A protein surface that mixes hydrophobic side chains, exposed backbone and charged residues poses a threefold chemical problem: a binder must cover the first, offer hydrogen bonds to the second and accommodate the third, all from one small fold. The surface considered here belongs to an HTH marR-type domain-containing protein from Geobacteraceae, and the binder is a 73-residue minibinder built around two helices. Every structure and outcome described below is predicted by a model, and none comes from experiment.

The target sequence is MEILHSGNMNDTIKKNIDAKTERQARELMLRMARIIESIIIPGKHPLPDLAVTPREINVMLLLGDKGETTMTELAAAIDAPLSTVTRIADKLERKGLILRSRSDRDRRIVVVAASEKGQMLHNSMREHQLAVSHKMLELLGHDEREVFLGLMAKMANGLGEVNR

The starting binder sequence is SRLYRRFRRRWRELERELERAFEEYMRTVRRRRRGEGATEEDVLRALRRVLRVLAKMYDNVQSYNFQELAGLL

The predicted pose of the binder on its target:
Amino acid sequence: MEILHSGNMNDTIKKNIDAKTERQARELMLRMARIIESIIIPGKHPLPDLAVTPREINVMLLLGDKGETTMTELAAAIDAPLSTVTRIADKLERKGLILRSRSDRDRRIVVVAASEKGQMLHNSMREHQLAVSHKMLELLGHDEREVFLGLMAKMANGLGEVNR
Amino acid sequence: SRLYRRFRRRWRELERELERAFEEYMRTVRRRRRGEGATEEDVLRALRRVLRVLAKMYDNVQSYNFQELAGLL
Repeated sequence: MEILHSGNMNDTIKKNIDAKTERQARELMLRMARIIESIIIPGKHPLPDLAVTPREINVMLLLGDKGETTMTELAAAIDAPLSTVTRIADKLERKGLILRSRSDRDRRIVVVAASEKGQMLHNSMREHQLAVSHKMLELLGHDEREVFLGLMAKMANGLGEVNR
Repeated sequence: SRLYRRFRRRWRELERELERAFEEYMRTVRRRRRGEGATEEDVLRALRRVLRVLAKMYDNVQSYNFQELAGLL
């Protein structure tokens, strides 16, 4: 009696756990997308599209973080050929977001840095990111913050291996 | 604004892409669990596609924010 009911009960329990996990995975996916959406800066303005790519934006943000950088260091930092970095630098310089010069130490070396405008834009982006992060933590109780950060670290470490 | 409408249109496209990628991922997970020909590499490939769509969604937000902030300068 127990063996027959036990076998049938175990199959039912497994199906319920799998279905629950599938619902939770969908919920997680949707909530992650919603959080990403919430990062936008609300507002409307009439300015034309800058026509910059995400990689070009990341280069601008990297320069604002690092300060003056050689073209070779920049190429390594974004894992791209020097020719690709040169094209990105050409575009950002035309838009007034970076400055290029030659190193005082070795005139063969080209260095790049954010312009005044580029640095202001970088700083505004970072300030917004920090403000969003601060607001997210304010939504959590003090006890919840450490748990949340720990769970996020666990997921980030594991997902980093998948993206390989 | 034109910038915001472009952002919203792209976002809706990415939401649909995310749903399709996630459904394919779940179908692959179910096939592997049932022994129906899916490999672990098939599951990982499908998961990487979901993560790539989330990255595109983040990129869309970053592009909008970059242009919005540039307009305030």

Each mutant is made from the running best and compared with it. Mutated positions always belong to the binder, and the residues they contact belong to the target.

The first mutant combines Gln67Asn and Gly71Asn in the second helix. Gln67 hydrogen-bonds to the target's Asp49, while Gly71 only grazes His45 and Leu47. The mutant is predicted to bind worse and is set aside. Asn67 lies against Asp49 and Leu50 and bonds to the Leu50 backbone, and Asn71 rests on His45 and Leu47. A side chain at 71 may crowd this target loop, although the pair does not separate the two effects.

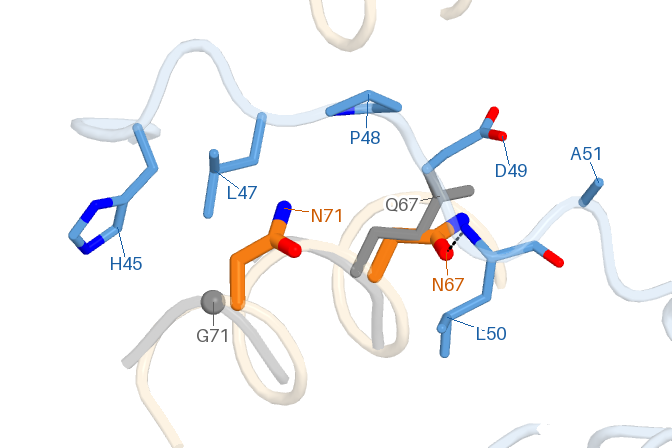
Gln67Asn and Gly71Asn beside the target's His45, Leu47, Asp49 and Leu50, with old side chains in gray, new ones in orange and target residues in blue. Throughout, dashed lines are the polar contacts of just the one model drawn; the discussion ignores those that don't recur across predictions.

Ala70Val and Leu73Phe enlarge two hydrophobic residues near the binder's C terminus. Ala70 sits on the target's Leu50 and Leu121, and Leu73 on Lys117, Met120 and Leu121. Predicted affinity is lower, so neither is kept. Both replacements retain their partners and Phe73 adds Ser124, but the binder's Asn65 loses contact with Met125. The extra bulk perhaps shifts a helix end that already fits closely.

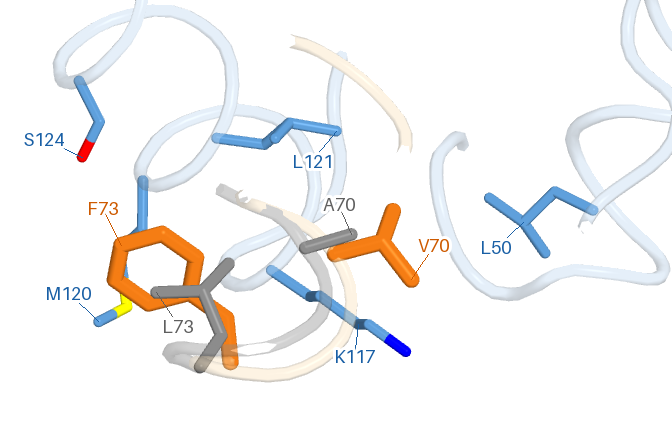
Ala70Val and Leu73Phe with the target's Leu50, Lys117, Met120, Leu121 and Ser124.

Leu44Arg and Leu54Tyr lie earlier in the second helix. Leu44 has no lasting contact with the target, and Leu54 touches only Met32. This mutant is predicted to bind better and becomes the running best, carrying both mutations forward. Tyr54 spreads across the target's Met29, Met32, Ala33 and Ile36 and hydrogen-bonds to the Met29 backbone, whereas Arg44 merely brushes Val162. Fuller coverage of a hydrophobic patch is the likelier explanation, though neither mutation is tested alone.

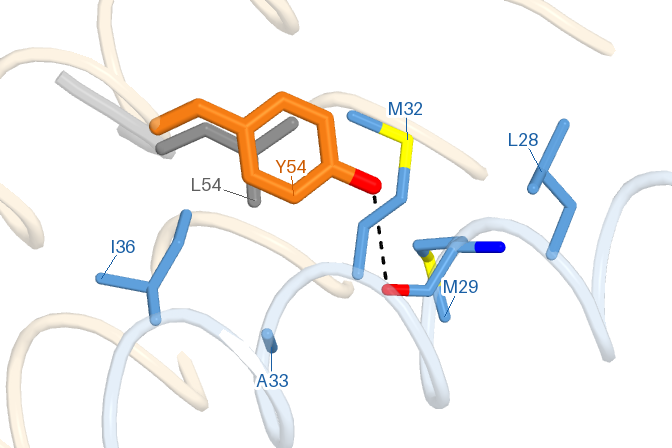
Leu54Tyr against the target's Met29, Met32, Ala33 and Ile36.

Arg33Leu is paired with Tyr54Lys. Arg33, in the first helix, forms salt bridges with the target's Asp18 and Glu22, and Tyr54 covers the patch just described. By the model, this mutant is far less likely to bind, and it is discarded. No reliable bound arrangement emerges, so new contacts cannot be described. Removing salt bridges and placing a charge against hydrophobic side chains could each be costly.

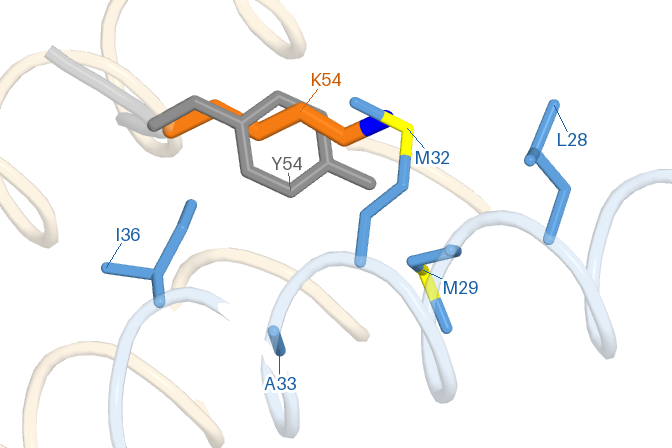
Tyr54Lys shown with the target's Met29, Met32, Ala33 and Ile36.

The next mutant carries Arg2Met and Asn65Tyr. Arg2 makes no persistent contact, while Asn65 hydrogen-bonds to the backbone of the target's Ile39 and Ile41 and lies against Ile40, Ile41 and Met125. Predicted affinity is much lower, and the running best stands. Met2 also stays clear of the target. Tyr65 touches Met125 and His128 but forms neither backbone bond, and the binder's Tyr54, Leu69 and Ala70 each lose a partner. The ring probably cannot replace a compact amide matched to exposed backbone.

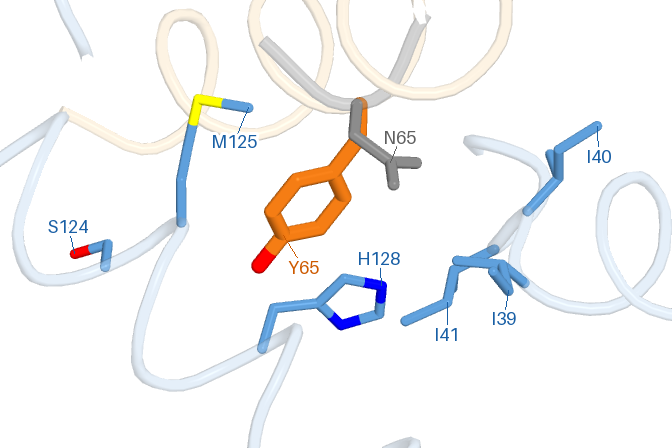
Asn65Tyr among the target's Ile39, Ile40, Ile41, Met125 and His128.

Trp11Asn and Gly71Tyr alter one residue in each helix. Trp11 lies across the target's Ala33, Ile36 and Glu37, and Gly71 now just grazes Pro46. The model predicts worse binding, and both are dropped. Asn11 scarcely reaches Arg34 and Glu37, while Tyr71 settles on His45 and Leu47. Loss of the broad indole surface is a plausible cause, but this is also the second mutant to fare worse with a side chain at 71.

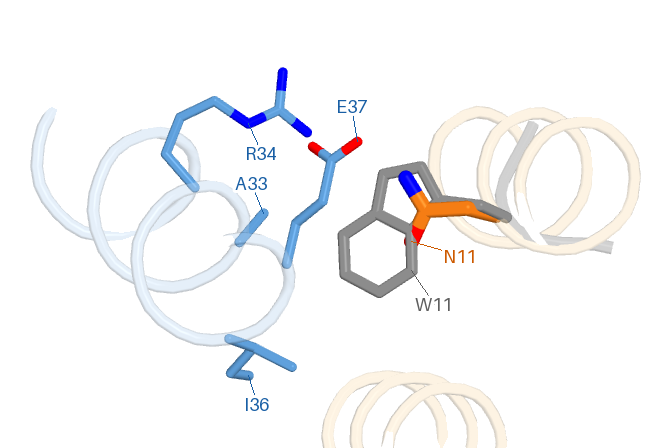
Trp11Asn near the target's Ala33, Arg34, Ile36 and Glu37.

Ser63Val is combined with Gln67Asn. In the running best, Ser63 hardly touches the target's Pro54 and Ile57, and Gln67 only skims Pro46 and the stretch from Asp49 to Val52. Predicted affinity is higher, and this mutant becomes the running best with both mutations. Val63 packs against Pro54 and Ile57, which suit a nonpolar neighbor, and Asn67 bonds to the Leu50 backbone. Either may contribute. Since Asn67 also appeared in the first mutant, that earlier loss now points more toward Gly71Asn.

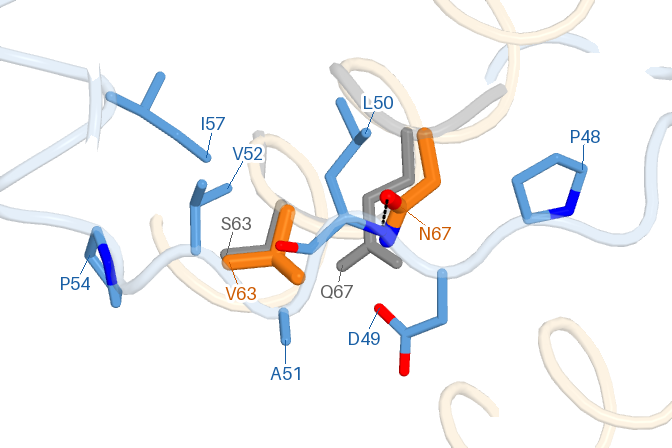
Ser63Val and Gln67Asn with the target's Asp49, Leu50, Pro54 and Ile57.

Trp11Lys and Tyr54Phe change two aromatic residues that share the target's Ala33 and Ile36. Trp11 also touches Glu37, and Tyr54 also covers Met29 and Met32, bonding to the Met29 backbone. The mutant is predicted to bind worse and is not retained. Phe54 preserves the packing without the hydrogen bond. Lys11 forms a salt bridge with Glu37, but the binder's Arg8 loses its own, and position 11 no longer reaches Ala33 or Ile36. An exchanged ion pair seems poor compensation for lost hydrophobic cover.

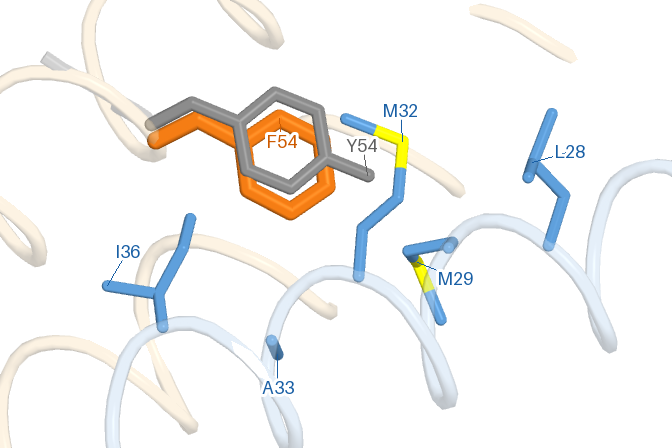
Tyr54Phe beside the target's Met29, Met32, Ala33 and Ile36.

Trp11Met accompanies Tyr54Phe in the following mutant, replacing the same two rings on the target helix that spans Met29 to Glu37. Predicted affinity is again lower, leaving the running best in place. Phe54 packs as before, and Met11 touches only Glu37. Hydrophobic character alone appears insufficient at 11, since methionine, like asparagine and lysine, fails to cover Ala33 and Ile36.

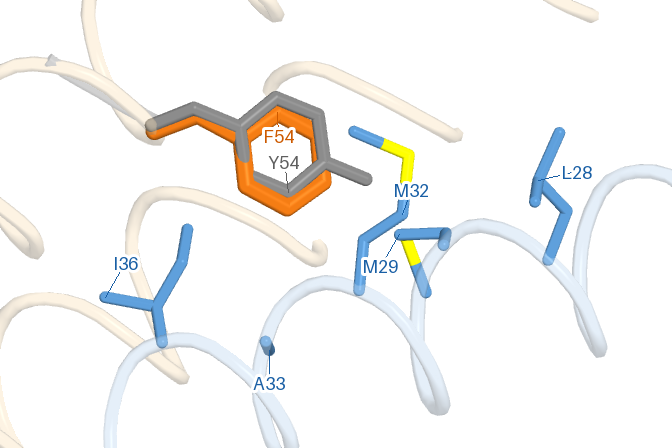
Tyr54Phe with the target's Leu28, Met29, Met32, Ala33 and Ile36.

Tyr54Phe, which removes the hydroxyl bonded to the target's Met29, is next joined by Arg48Lys. Arg48 rests on Val162 and bonds to its backbone. Predicted affinity is essentially unchanged, and neither mutation is adopted. Lys48 touches Val162 and Asn163 and bonds to the Arg164 backbone, while Phe54 keeps all four packing partners. The hydroxyl thus looks dispensable, which suggests that replacing Trp11 caused the two preceding losses.

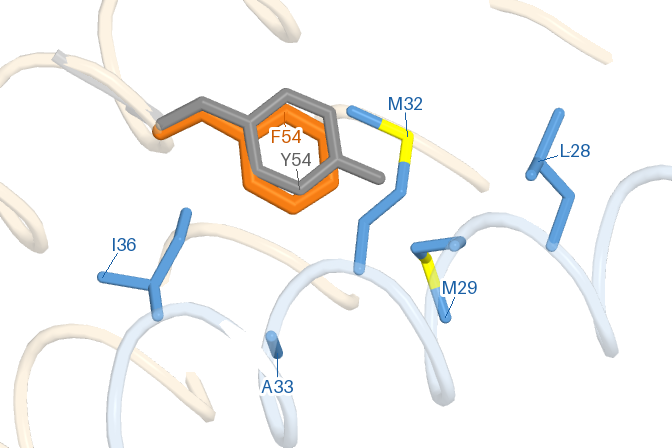
Tyr54Phe at the target's Met29, Met32, Ala33 and Ile36.

Another mutant pairs Tyr54Phe with Glu68Tyr. Tyr54 has its usual contacts from the target's Met29 to Ile36, and Glu68 only brushes Gly43, Lys44 and His45. The two designs are about equally likely to bind, by the model, so the running best remains. Tyr68 lies on Ile41, Gly43 and His45 and bonds to the Pro42 backbone, additions that bring no evident benefit. Phe54 again holds its patch, supporting the view that the ring matters more than the hydroxyl.

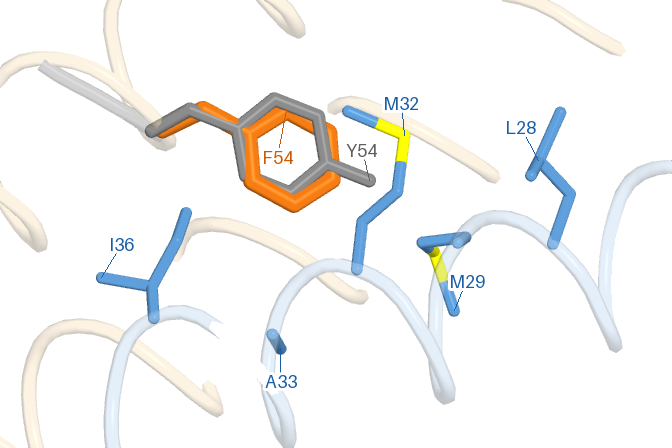
Tyr54Phe facing the target's Met29, Met32, Ala33 and Ile36.

Phe22His and Glu68Leu shift polarity in opposite directions. Phe22 packs against the target's Ala25, Arg26 and Met29, while Glu68 sits loosely by the loop around Lys44. The mutant is predicted to bind about as well and is not carried forward. His22 keeps Ala25 and Met29, the binder's Glu23 loses its salt bridge to Arg26, and Leu68 reaches Ile41, His45 and Leu47. Both positions may be tolerant, or a gain may offset a loss.

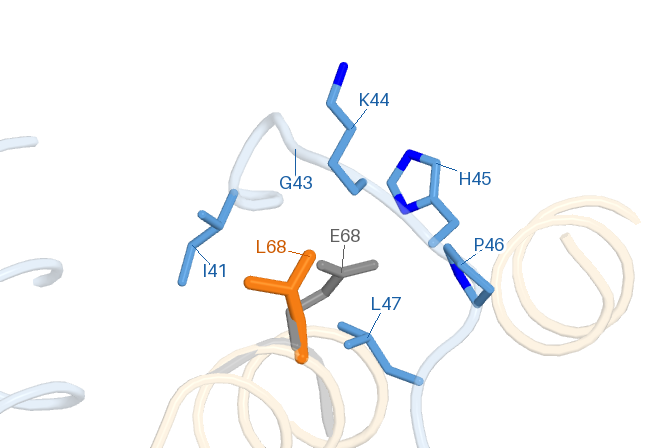
Glu68Leu beside the target's Ile41, His45 and Leu47.

Glu23Asp is tested with Asn65Tyr. Glu23 pairs with the target's Arg26, and Asn65 bonds to the backbone of Ile39 and Ile41. The model predicts far worse binding, and the mutant is rejected. Asp23 maintains the salt bridge, though the binder's Glu19 loses its own to Arg26. Tyr65 again lies on Met125 and His128 without either backbone bond. Two large losses with different accompanying mutations strongly suggest that Asn65Tyr is responsible.

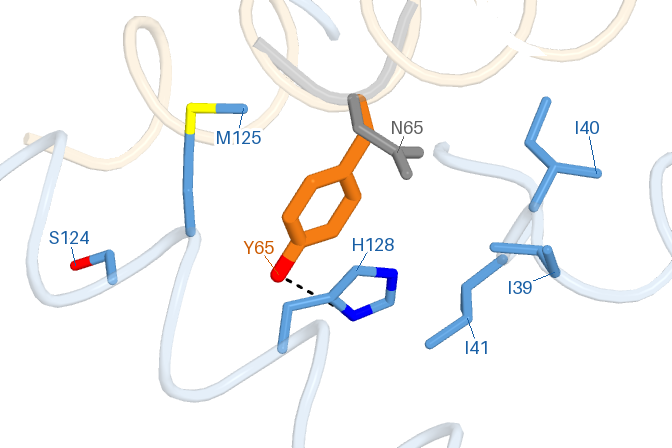
Asn65Tyr near the target's Ile39, Ile41, Met125 and His128.

Arg8Asn and Arg48Asn remove two positive charges. Arg8 forms a salt bridge with the target's Glu37, and Arg48 bonds to the Val162 backbone. Predicted affinity stays about level, and the running best is retained. Asn8 has no stable contact and Asn48 barely reaches Val162 and Asn163, although the binder's Arg44 now rests on Val162. The lost interactions are probably exposed enough for water to substitute for them.

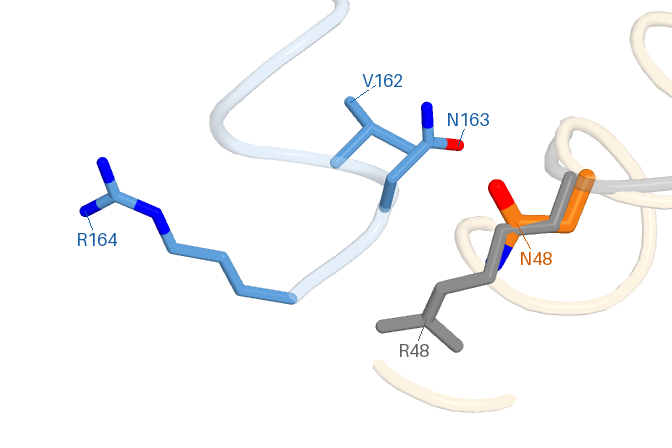
Arg48Asn next to the target's Val162, Asn163 and Arg164.

Leu3Trp and Arg48Ile follow. Leu3 touches the target's Asp49, and Arg48 lies on Val162 and bonds to its backbone. This mutant is less likely to bind, by the model, and is set aside. Ile48 keeps the packing without the bond. Trp3 contacts Leu47 and Asp49, and the binder's Arg6 loses its salt bridge to Asp49. Because Asn48 gave up the same bond without apparent cost, disturbance by the bulky Trp3 is a reasonable suspect, though isoleucine may itself be unsuitable.

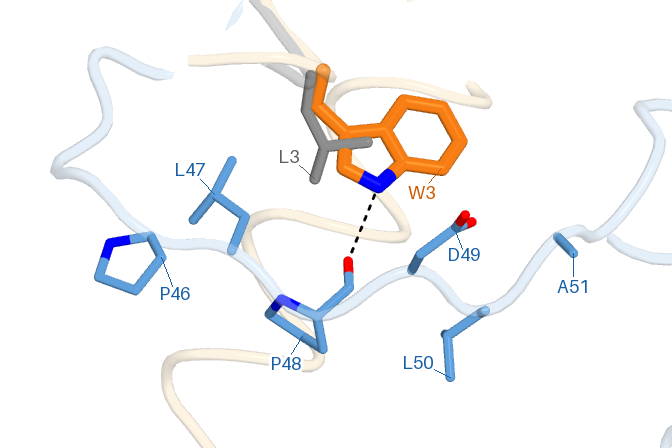
Leu3Trp beside the target's Leu47, Pro48 and Asp49.

Leu51Gln is combined with Glu68Leu. Leu51 packs against the target's Leu159, and Glu68 lightly touches Gly43, Lys44 and His45. There is no appreciable change in predicted affinity, and neither is kept. Gln51 hydrogen-bonds to Asn163, Leu68 lies on Ile41 and Leu47, and the binder's Arg44 replaces Arg48 on Val162. The target's C-terminal end seems to accept several arrangements equally well.

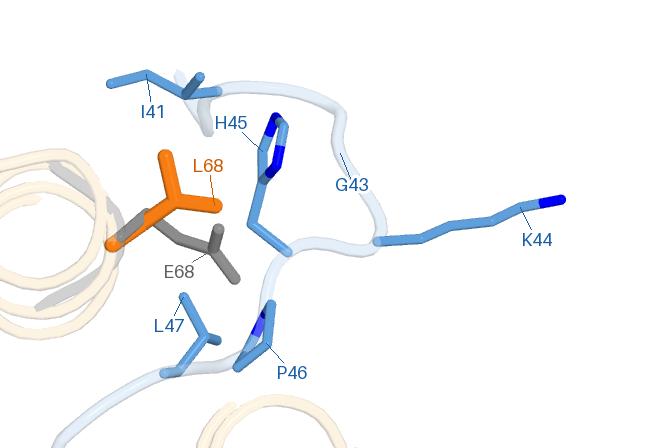
Glu68Leu with the target's Ile41, Lys44, His45 and Leu47.

Glu19Arg and Glu23Arg reverse the charges of two first-helix residues that both form salt bridges with the target's Arg26. The mutant is predicted to bind about the same, so the running best is unchanged. Arg19 just grazes Leu30, and Arg23 has no lasting partner. Both bridges disappear without evident penalty, perhaps because solvent screens them and the long arginine side chains can turn away.

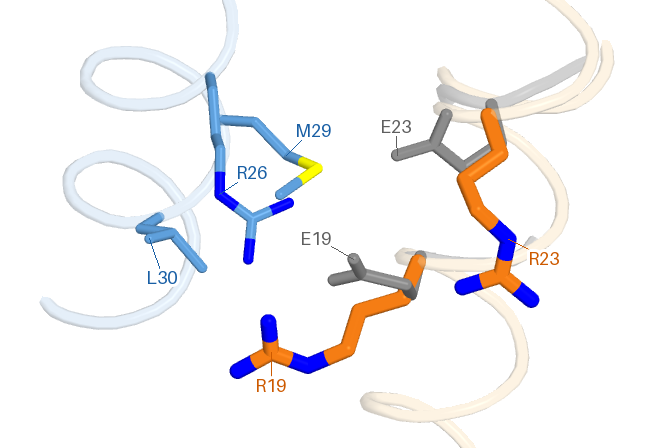
Glu19Arg and Glu23Arg near the target's Arg26, Met29 and Leu30.

The best design overall therefore carries Leu44Arg, Leu54Tyr, Ser63Val and Gln67Asn. It is predicted to bind far better than the starting design, and its interface is modelled with confidence.

Its sequence is SRLYRRFRRRWRELERELERAFEEYMRTVRRRRRGEGATEEDVRRALRRVLRVYAKMYDNVQVYNFNELAGLL

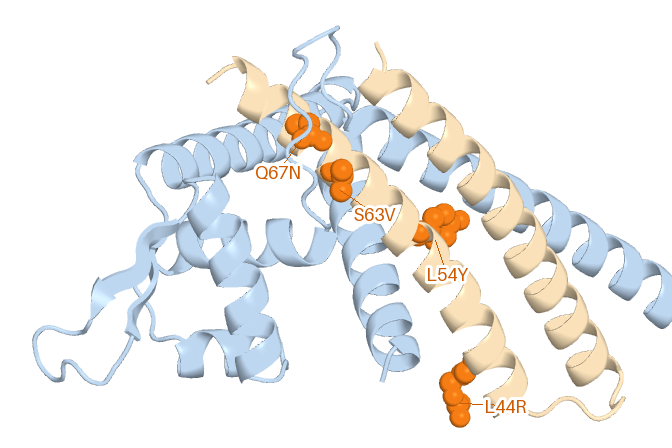
The whole final complex, with the target in pale blue, the binder in pale orange and the side chains that differ from the start as orange spheres.

Taken together, the predictions favor broad aromatic cover of the target helix bearing Met29, Met32, Ala33 and Ile36, supplied by tryptophan at binder position 11 and tyrosine or phenylalanine at 54. They favor a compact amide at 65, where asparagine bonds to the backbone of the target's Ile39 and Ile41. Valine at 63, against Pro54 and Ile57, and asparagine at 67, bonded to the Leu50 backbone, are favored as a pair. The binder's Phe66 occupies a hydrophobic pocket that includes Leu50, Val52, Ile57, Met60, Leu97 and Leu121, although its importance is untested.

The salt bridges from binder positions 8, 19 and 23 appear expendable, and positions 22, 48, 51 and 68 accept at least some substitution. The predictions argue most clearly against tyrosine at 65 and against smaller side chains at 11. With less certainty, because the mutations come in pairs, they disfavor lysine at 54 together with loss of Arg33, and added bulk at positions 3, 70, 71 and 73.